The target was an HK97 gp10 family phage protein.

Target sequence: MERAVAELDVAYAAAMETGAILVTAEAKAEFGHYQREDMGPLTPWAELKDETKQEHIQAIVDGEAADDAGPNTPLLVKGGLRDSVEHESDARQFIVGSESEIMVYQEEGTPEGIPPRPVLATAMYRHAENIVNIVGQAVEDTLAGKK

Starting binder: RRIPPNMDLIIKKGRVYVQLIHPGADEIRALLKEILKKLENKLKNAKSKKEKKRAREEFERDIDDLIELVRKIREETLSQ

Structure prediction before any mutation:
Amino acid sequence: MERAVAELDVAYAAAMETGAILVTAEAKAEFGHYQREDMGPLTPWAELKDETKQEHIQAIVDGEAADDAGPNTPLLVKGGLRDSVEHESDARQFIVGSESEIMVYQEEGTPEGIPPRPVLATAMYRHAENIVNIVGQAVEDTLAGKK
Amino acid sequence: RRIPPNMDLIIKKGRVYVQLIHPGADEIRALLKEILKKLENKLKNAKSKKEKKRAREEFERDIDDLIELVRKIREETLSQ
């Protein structure tokens, strides 16, 4: 009795973790590449200002840049923002996010001149249909196994 | 066009995340418990093999109805 309900919870949790992993991987893969397609209503990423490209160059010269950073790699210099993306999940939900205030500024932009470069919303948008299907199918399969 | 309602961008106290909550998960869980309890009671009270068979057939129909509910929630979520 309670074992069957627990098996449903396990199926939900596994599907949620899968969804969280997909969104996290997508978000991390966005760093360093201008996101301009398959974003639905979200703002395509603006080109880096020349001043920002110079800051990237200085980090490279100083040996502080990530291996895959370059002068023109948006949101990617030392890799700390990318590394800050993490996920949590349980049988009802998942979250994918960052504790860095820098991610907030990038996600929404600021009135002071930082253009929006949505990372998390873009990643979720791209995988939303896949995740709904993964979760629904896992639940259906589990219930069918109980007959 | 837009992020489905169960997939939200949330910003709190300098933290930002996207969240997915599966709609109806608590209802599906509760209905499964109810279906299982009904089956258990009917099997305990059954006086014949025929009554047990009928109880199991009802259980299978109840599970099919629950699967249909899951499919309807899935369709609604994707249509938003």

All structures and binding outcomes here were computed, and none was measured.

Round 1 mutated binder Val18 to Glu and Leu32 to Ile. Val18, on the second strand, shared a backbone hydrogen bond with target Val96 and packed against Val96, Leu120 and Met124. Leu32, on the first helix, touched target Val5, Leu8 and Leu143. This binder was predicted to be a far weaker hit than the starting design, which remained the incumbent. Glu18 kept the backbone bond but brought a charge among nonpolar side chains, close to target Glu107, while Ile32 only grazed its neighbors. Charge burial and repulsion seemed likely causes, though the two mutations were not separated.

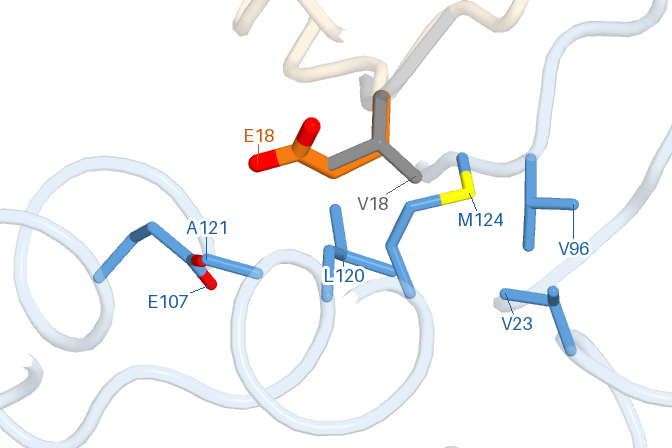
Val18 to Glu, with the old side chain gray, the new one orange, and target residues including Val96, Glu107, Leu120 and Met124 blue. Only one of the repeated predictions is pictured each time, with dashes for its possible hydrogen bonds; a bond that most other predictions lack is treated as absent in the text.

Round 2 changed the same binder Val18 to Met, along with Phe59 to Trp on the second helix, where Phe59 touched target Lys146. The pair left the modelled hold on the target about as it was. Met18 traded packing against target Val96 for Ala121, and Trp59 added a hydrogen bond to the backbone of target Lys146. Position 18 appeared to tolerate another nonpolar side chain, but neither mutation was kept.

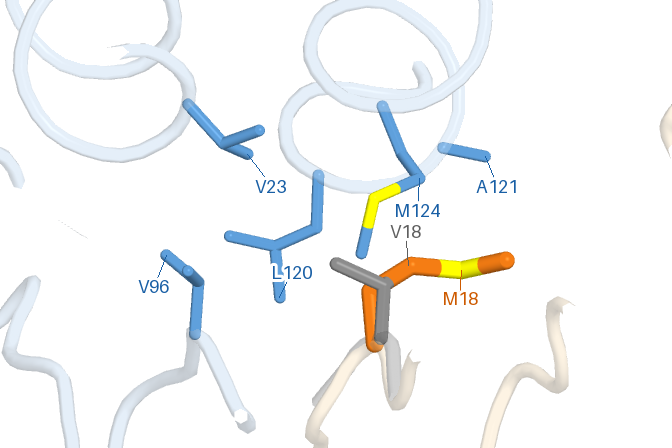
Val18 to Met among target Val96, Leu120, Ala121 and Met124.

Round 3 mutated binder Arg1 to Phe and Ile63 to Tyr. The terminal Arg1 skimmed target Pro41, and Ile63, on the second helix, rested against target Leu143 and Lys147. I read the prediction as a loss for binding. Phe1 reached target Leu42 and Ala121, and Tyr63 hydrogen-bonded to the Leu143 backbone, but other binder residues lost packing against target Leu143, Ala144 and Lys146. The bulkier tyrosine may have displaced its neighbors, although Phe1 could also have contributed.

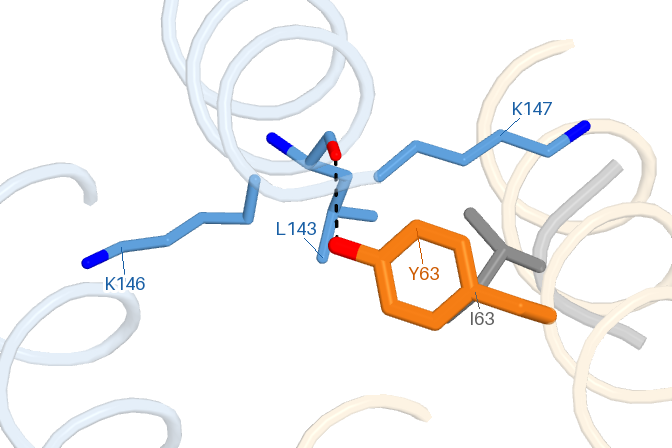
Ile63 to Tyr beside target Leu143, Lys146 and Lys147.

Round 4 changed binder Lys33 to Arg, at a first-helix position touching target Val5. The mutation was computed to be neutral for binding. Arg33 kept that contact and formed a salt bridge with target Glu2, perhaps too exposed to water to add much.

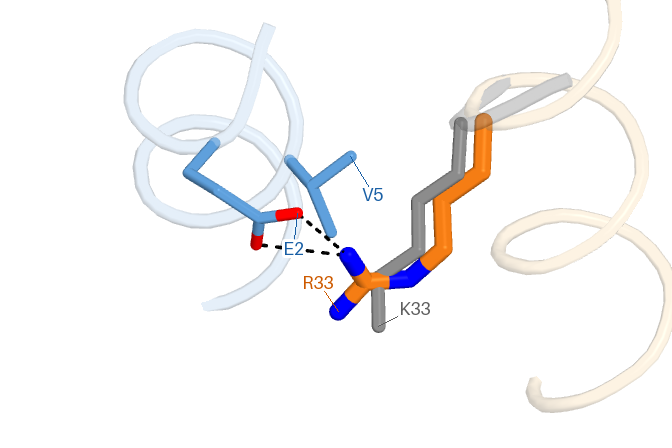
Lys33 to Arg with target Glu2 and Val5.

Round 5 mutated Arg2 to Lys in the binder's opening loop, where the arginine brushed target Pro41. The variant was predicted to be a hit comparable to the incumbent. Lys2 found no lasting partner, and there had probably been little to lose.

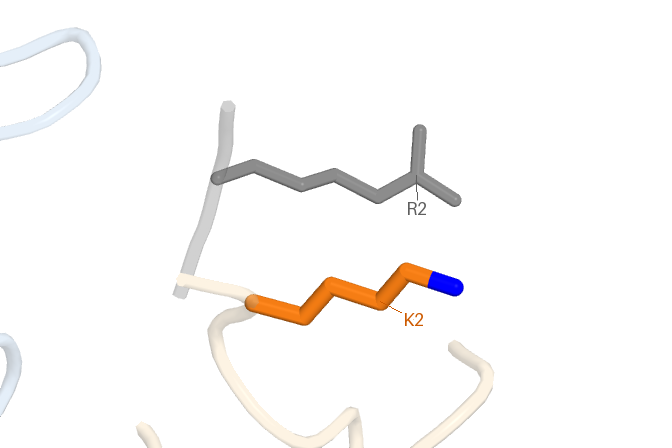
Arg2 to Lys, with the old binder overlaid on the new pose and no target residue near enough to draw.

Round 6 changed binder Glu60 to Trp, at a second-helix position lying against target Lys147. This left the predicted hold looser than the incumbent's. Trp60 made only glancing contact with target Leu143, and binder Phe59 and Ile63 lost their packing against target Lys146 and Lys147, respectively. A large neutral ring apparently suited this positively charged end of the target less than an acid did.

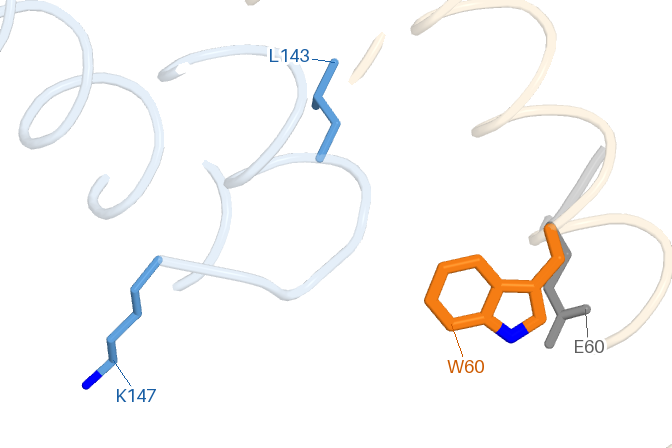
Glu60 to Trp near target Leu143 and Lys147.

Round 7 mutated binder Leu20 to Tyr. On the second strand, Leu20 touched target Met16 and Phe94 and paired with the Phe94 backbone. To my eye, the prediction showed a gain for binding, and this became the incumbent. Tyr20 kept those contacts and extended to target Ile131 and Val132, suggesting that the ring filled nonpolar space beyond leucine's reach. The gain came even though binder His22 lost its packing against target Tyr12 and its backbone bond with Arg92.

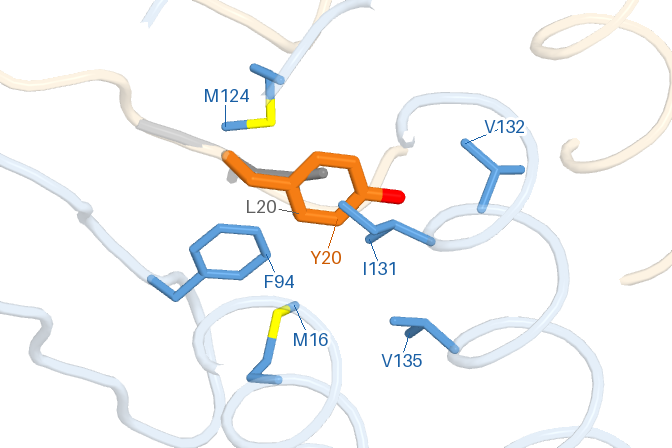
Leu20 to Tyr among target Met16, Phe94, Ile131 and Val132.

Round 8 changed binder Glu40 to Asn and Asp64 to Thr. Glu40, on the first helix, grazed target Met1, and Asp64, on the second, formed a salt bridge with target Lys147. Together they were neutral for predicted binding and were dropped. Asn40 packed against Met1, and Thr64 hydrogen-bonded to Lys147, which may have offset the lost bridge.

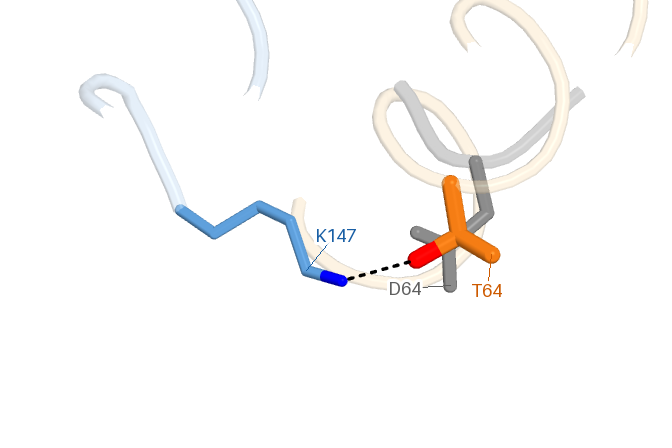
Asp64 to Thr beside target Lys147.

Round 9 mutated Arg71 to Gln and Arg74 to Leu on the binder's second helix. Both arginines formed salt bridges with target Glu140, and Arg74 also hydrogen-bonded to target Asn133 and Gln137. This binder was modelled as a weaker hit than the incumbent. Gln71 still touched Glu140 and Leu74 met target Val132, but packing alone seemed a poor substitute for the polar network.

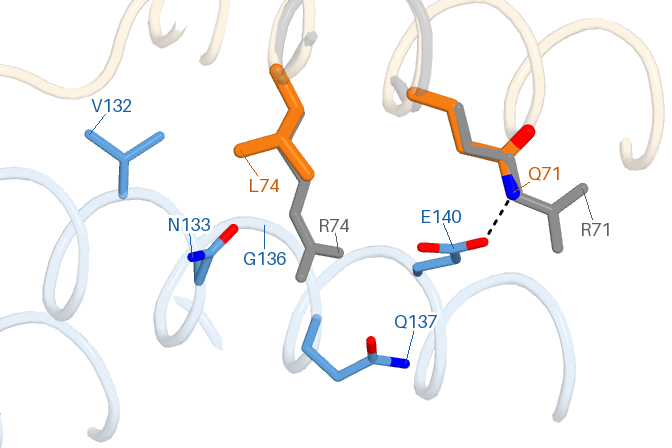
Arg71 to Gln and Arg74 to Leu with target Val132, Asn133, Gln137 and Glu140.

Round 10 changed Lys13 to Gly, in the loop between the binder's strands, where the lysine had no consistent target contact. The expected hold stayed much as it was. Gly13 also made no lasting contact, which probably explained the indifference.

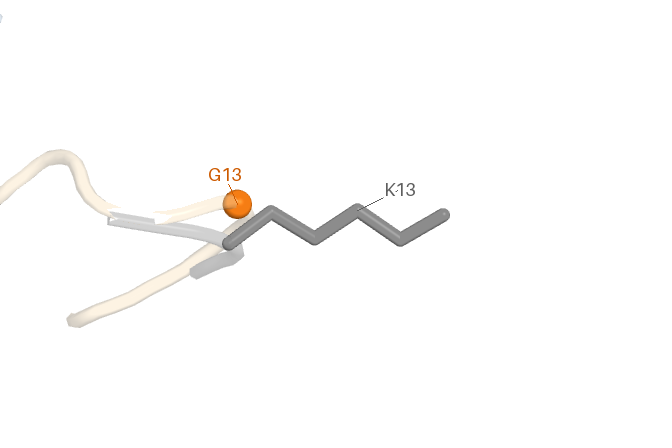
Lys13 to Gly, with no target residue close enough to show.

Round 11 mutated binder Asp64 to Glu, at the salt bridge with target Lys147. I took the computed result as a non-event for binding. Glu64 preserved the bridge and the packing, so either acid seemed able to reach.

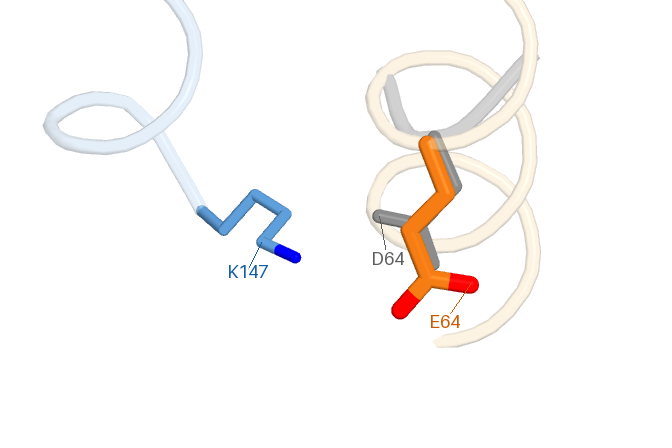
Asp64 to Glu next to target Lys147.

Round 12 changed binder Lys37 to Met, at a first-helix position in faint contact with target Met1. The mutation was predicted to be neutral. Met37 scarcely touched Met1 either, so its nonpolar surface probably went unused.

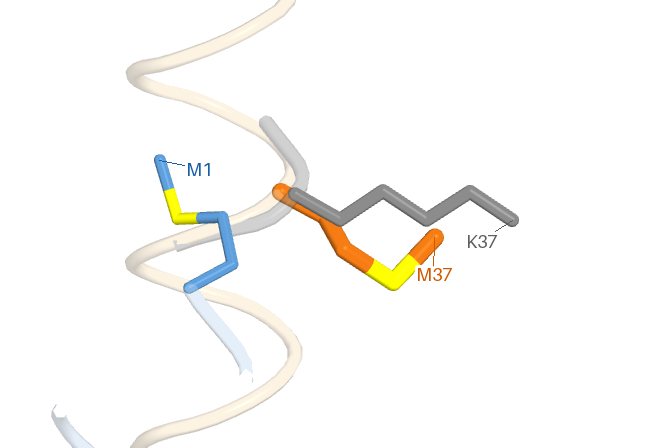
Lys37 to Met near target Met1.

Round 13 mutated Ala25 to Leu on the binder's first helix, where the alanine sat against target Tyr12. The result was a stronger predicted hit and became the incumbent, carrying Tyr20 with it. Leu25 packed against target Tyr12 and Arg92, and its backbone hydrogen-bonded to Tyr12. Nearby binder residues gained packing too, suggesting that the larger side chain filled a gap.

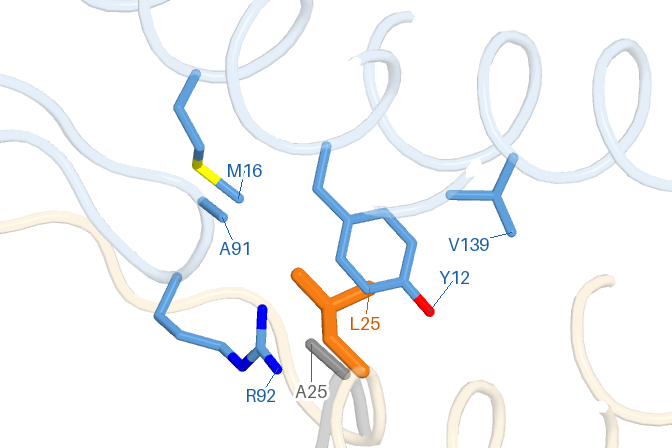
Ala25 to Leu among target Tyr12, Met16 and Arg92.

Round 14 repeated binder Lys13 to Gly on the new incumbent, where that loop residue still lacked a steady partner. It left the modelled hold essentially unchanged. The glycine again stayed free of stable target contact.

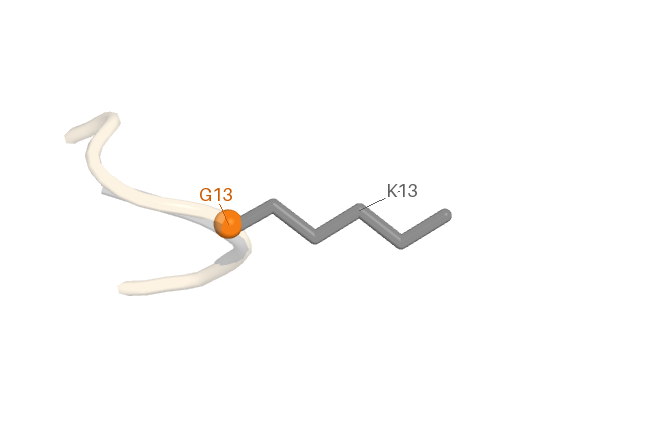
Lys13 to Gly, with no target residue within drawing range.

Round 15 changed two binder loop residues, Pro4 to Ala and His22 to Pro. Pro4 touched target Ala128, and His22 now lay against target Val132 and Val135. As I saw it, the pair was a predicted gain for binding, and both were kept. Ala4 only brushed Ala128, while Pro22 packed against target Tyr12 and Met16. Binder Ile3 and Met7 picked up target Met124 and Ile131, respectively, though binder Tyr20 lost some packing and Leu25 its hydrogen bond. Proline may have stiffened its loop helpfully, but neither mutation could be credited alone.

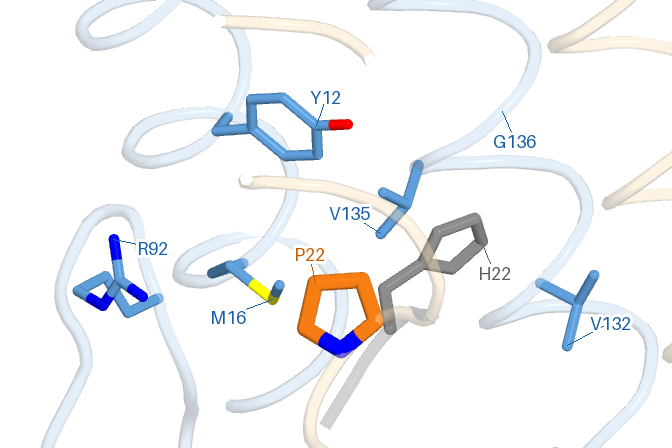
His22 to Pro with target Tyr12, Met16, Val132 and Val135.

Round 16 mutated Leu9 to Lys on the binder's first strand, where the leucine touched target Glu107. This was neutral for computed binding and was not kept. Lys9 added a salt bridge with target Glu108, while binder Ile11 lost contact with target Val104, and the effects may have cancelled.

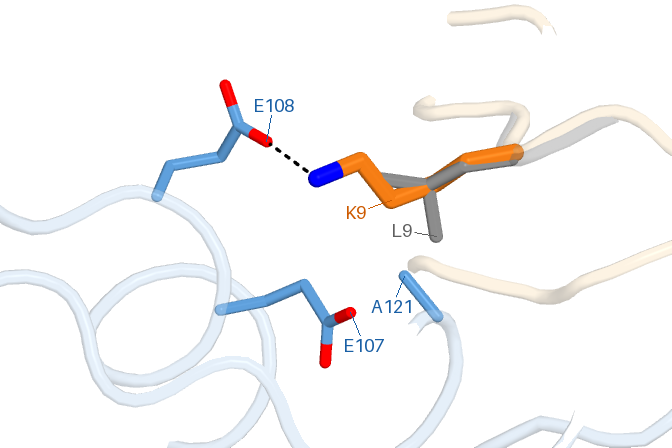
Leu9 to Lys beside target Glu107, Glu108 and Ala121.

The best design of the series carried Pro4 to Ala, Leu20 to Tyr, His22 to Pro and Ala25 to Leu. It was predicted to bind far better than the start, with a confidently modelled interface.

Final binder: RRIAPNMDLIIKKGRVYVQYIPPGLDEIRALLKEILKKLENKLKNAKSKKEKKRAREEFERDIDDLIELVRKIREETLSQ

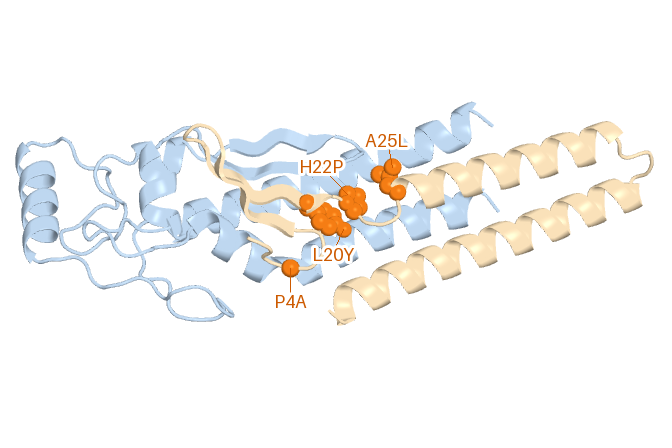
The final complex, with the target pale blue, the binder pale orange and side chains that differ from the start as orange spheres.

The predictions favored a binder strand whose positions 16, 18 and 20 paired with the backbone of target Ser98, Val96 and Phe94, with nonpolar side chains at 16 and 18 and a tyrosine at 20 reaching target Ile131. Around target Tyr12, they favored leucine at binder position 25 and proline at 22, the latter tested only alongside Ala4. The best design also retained nonpolar Leu32, Ile63, Leu66 and Ile67 around target Leu143, Arg71 and Arg74 facing target Glu140, and acids at 60 and 64 beside target Lys147, though threonine appeared tolerable at 64.

The predictions disfavored tryptophan at binder position 60 and, on the evidence of paired mutations only, an acid at 18, a bulky ring at 63 and removal of both arginines at 71 and 74. Extra salt bridges from positions 9 and 33, and changes to residues that hardly met the target, brought no clear predicted benefit.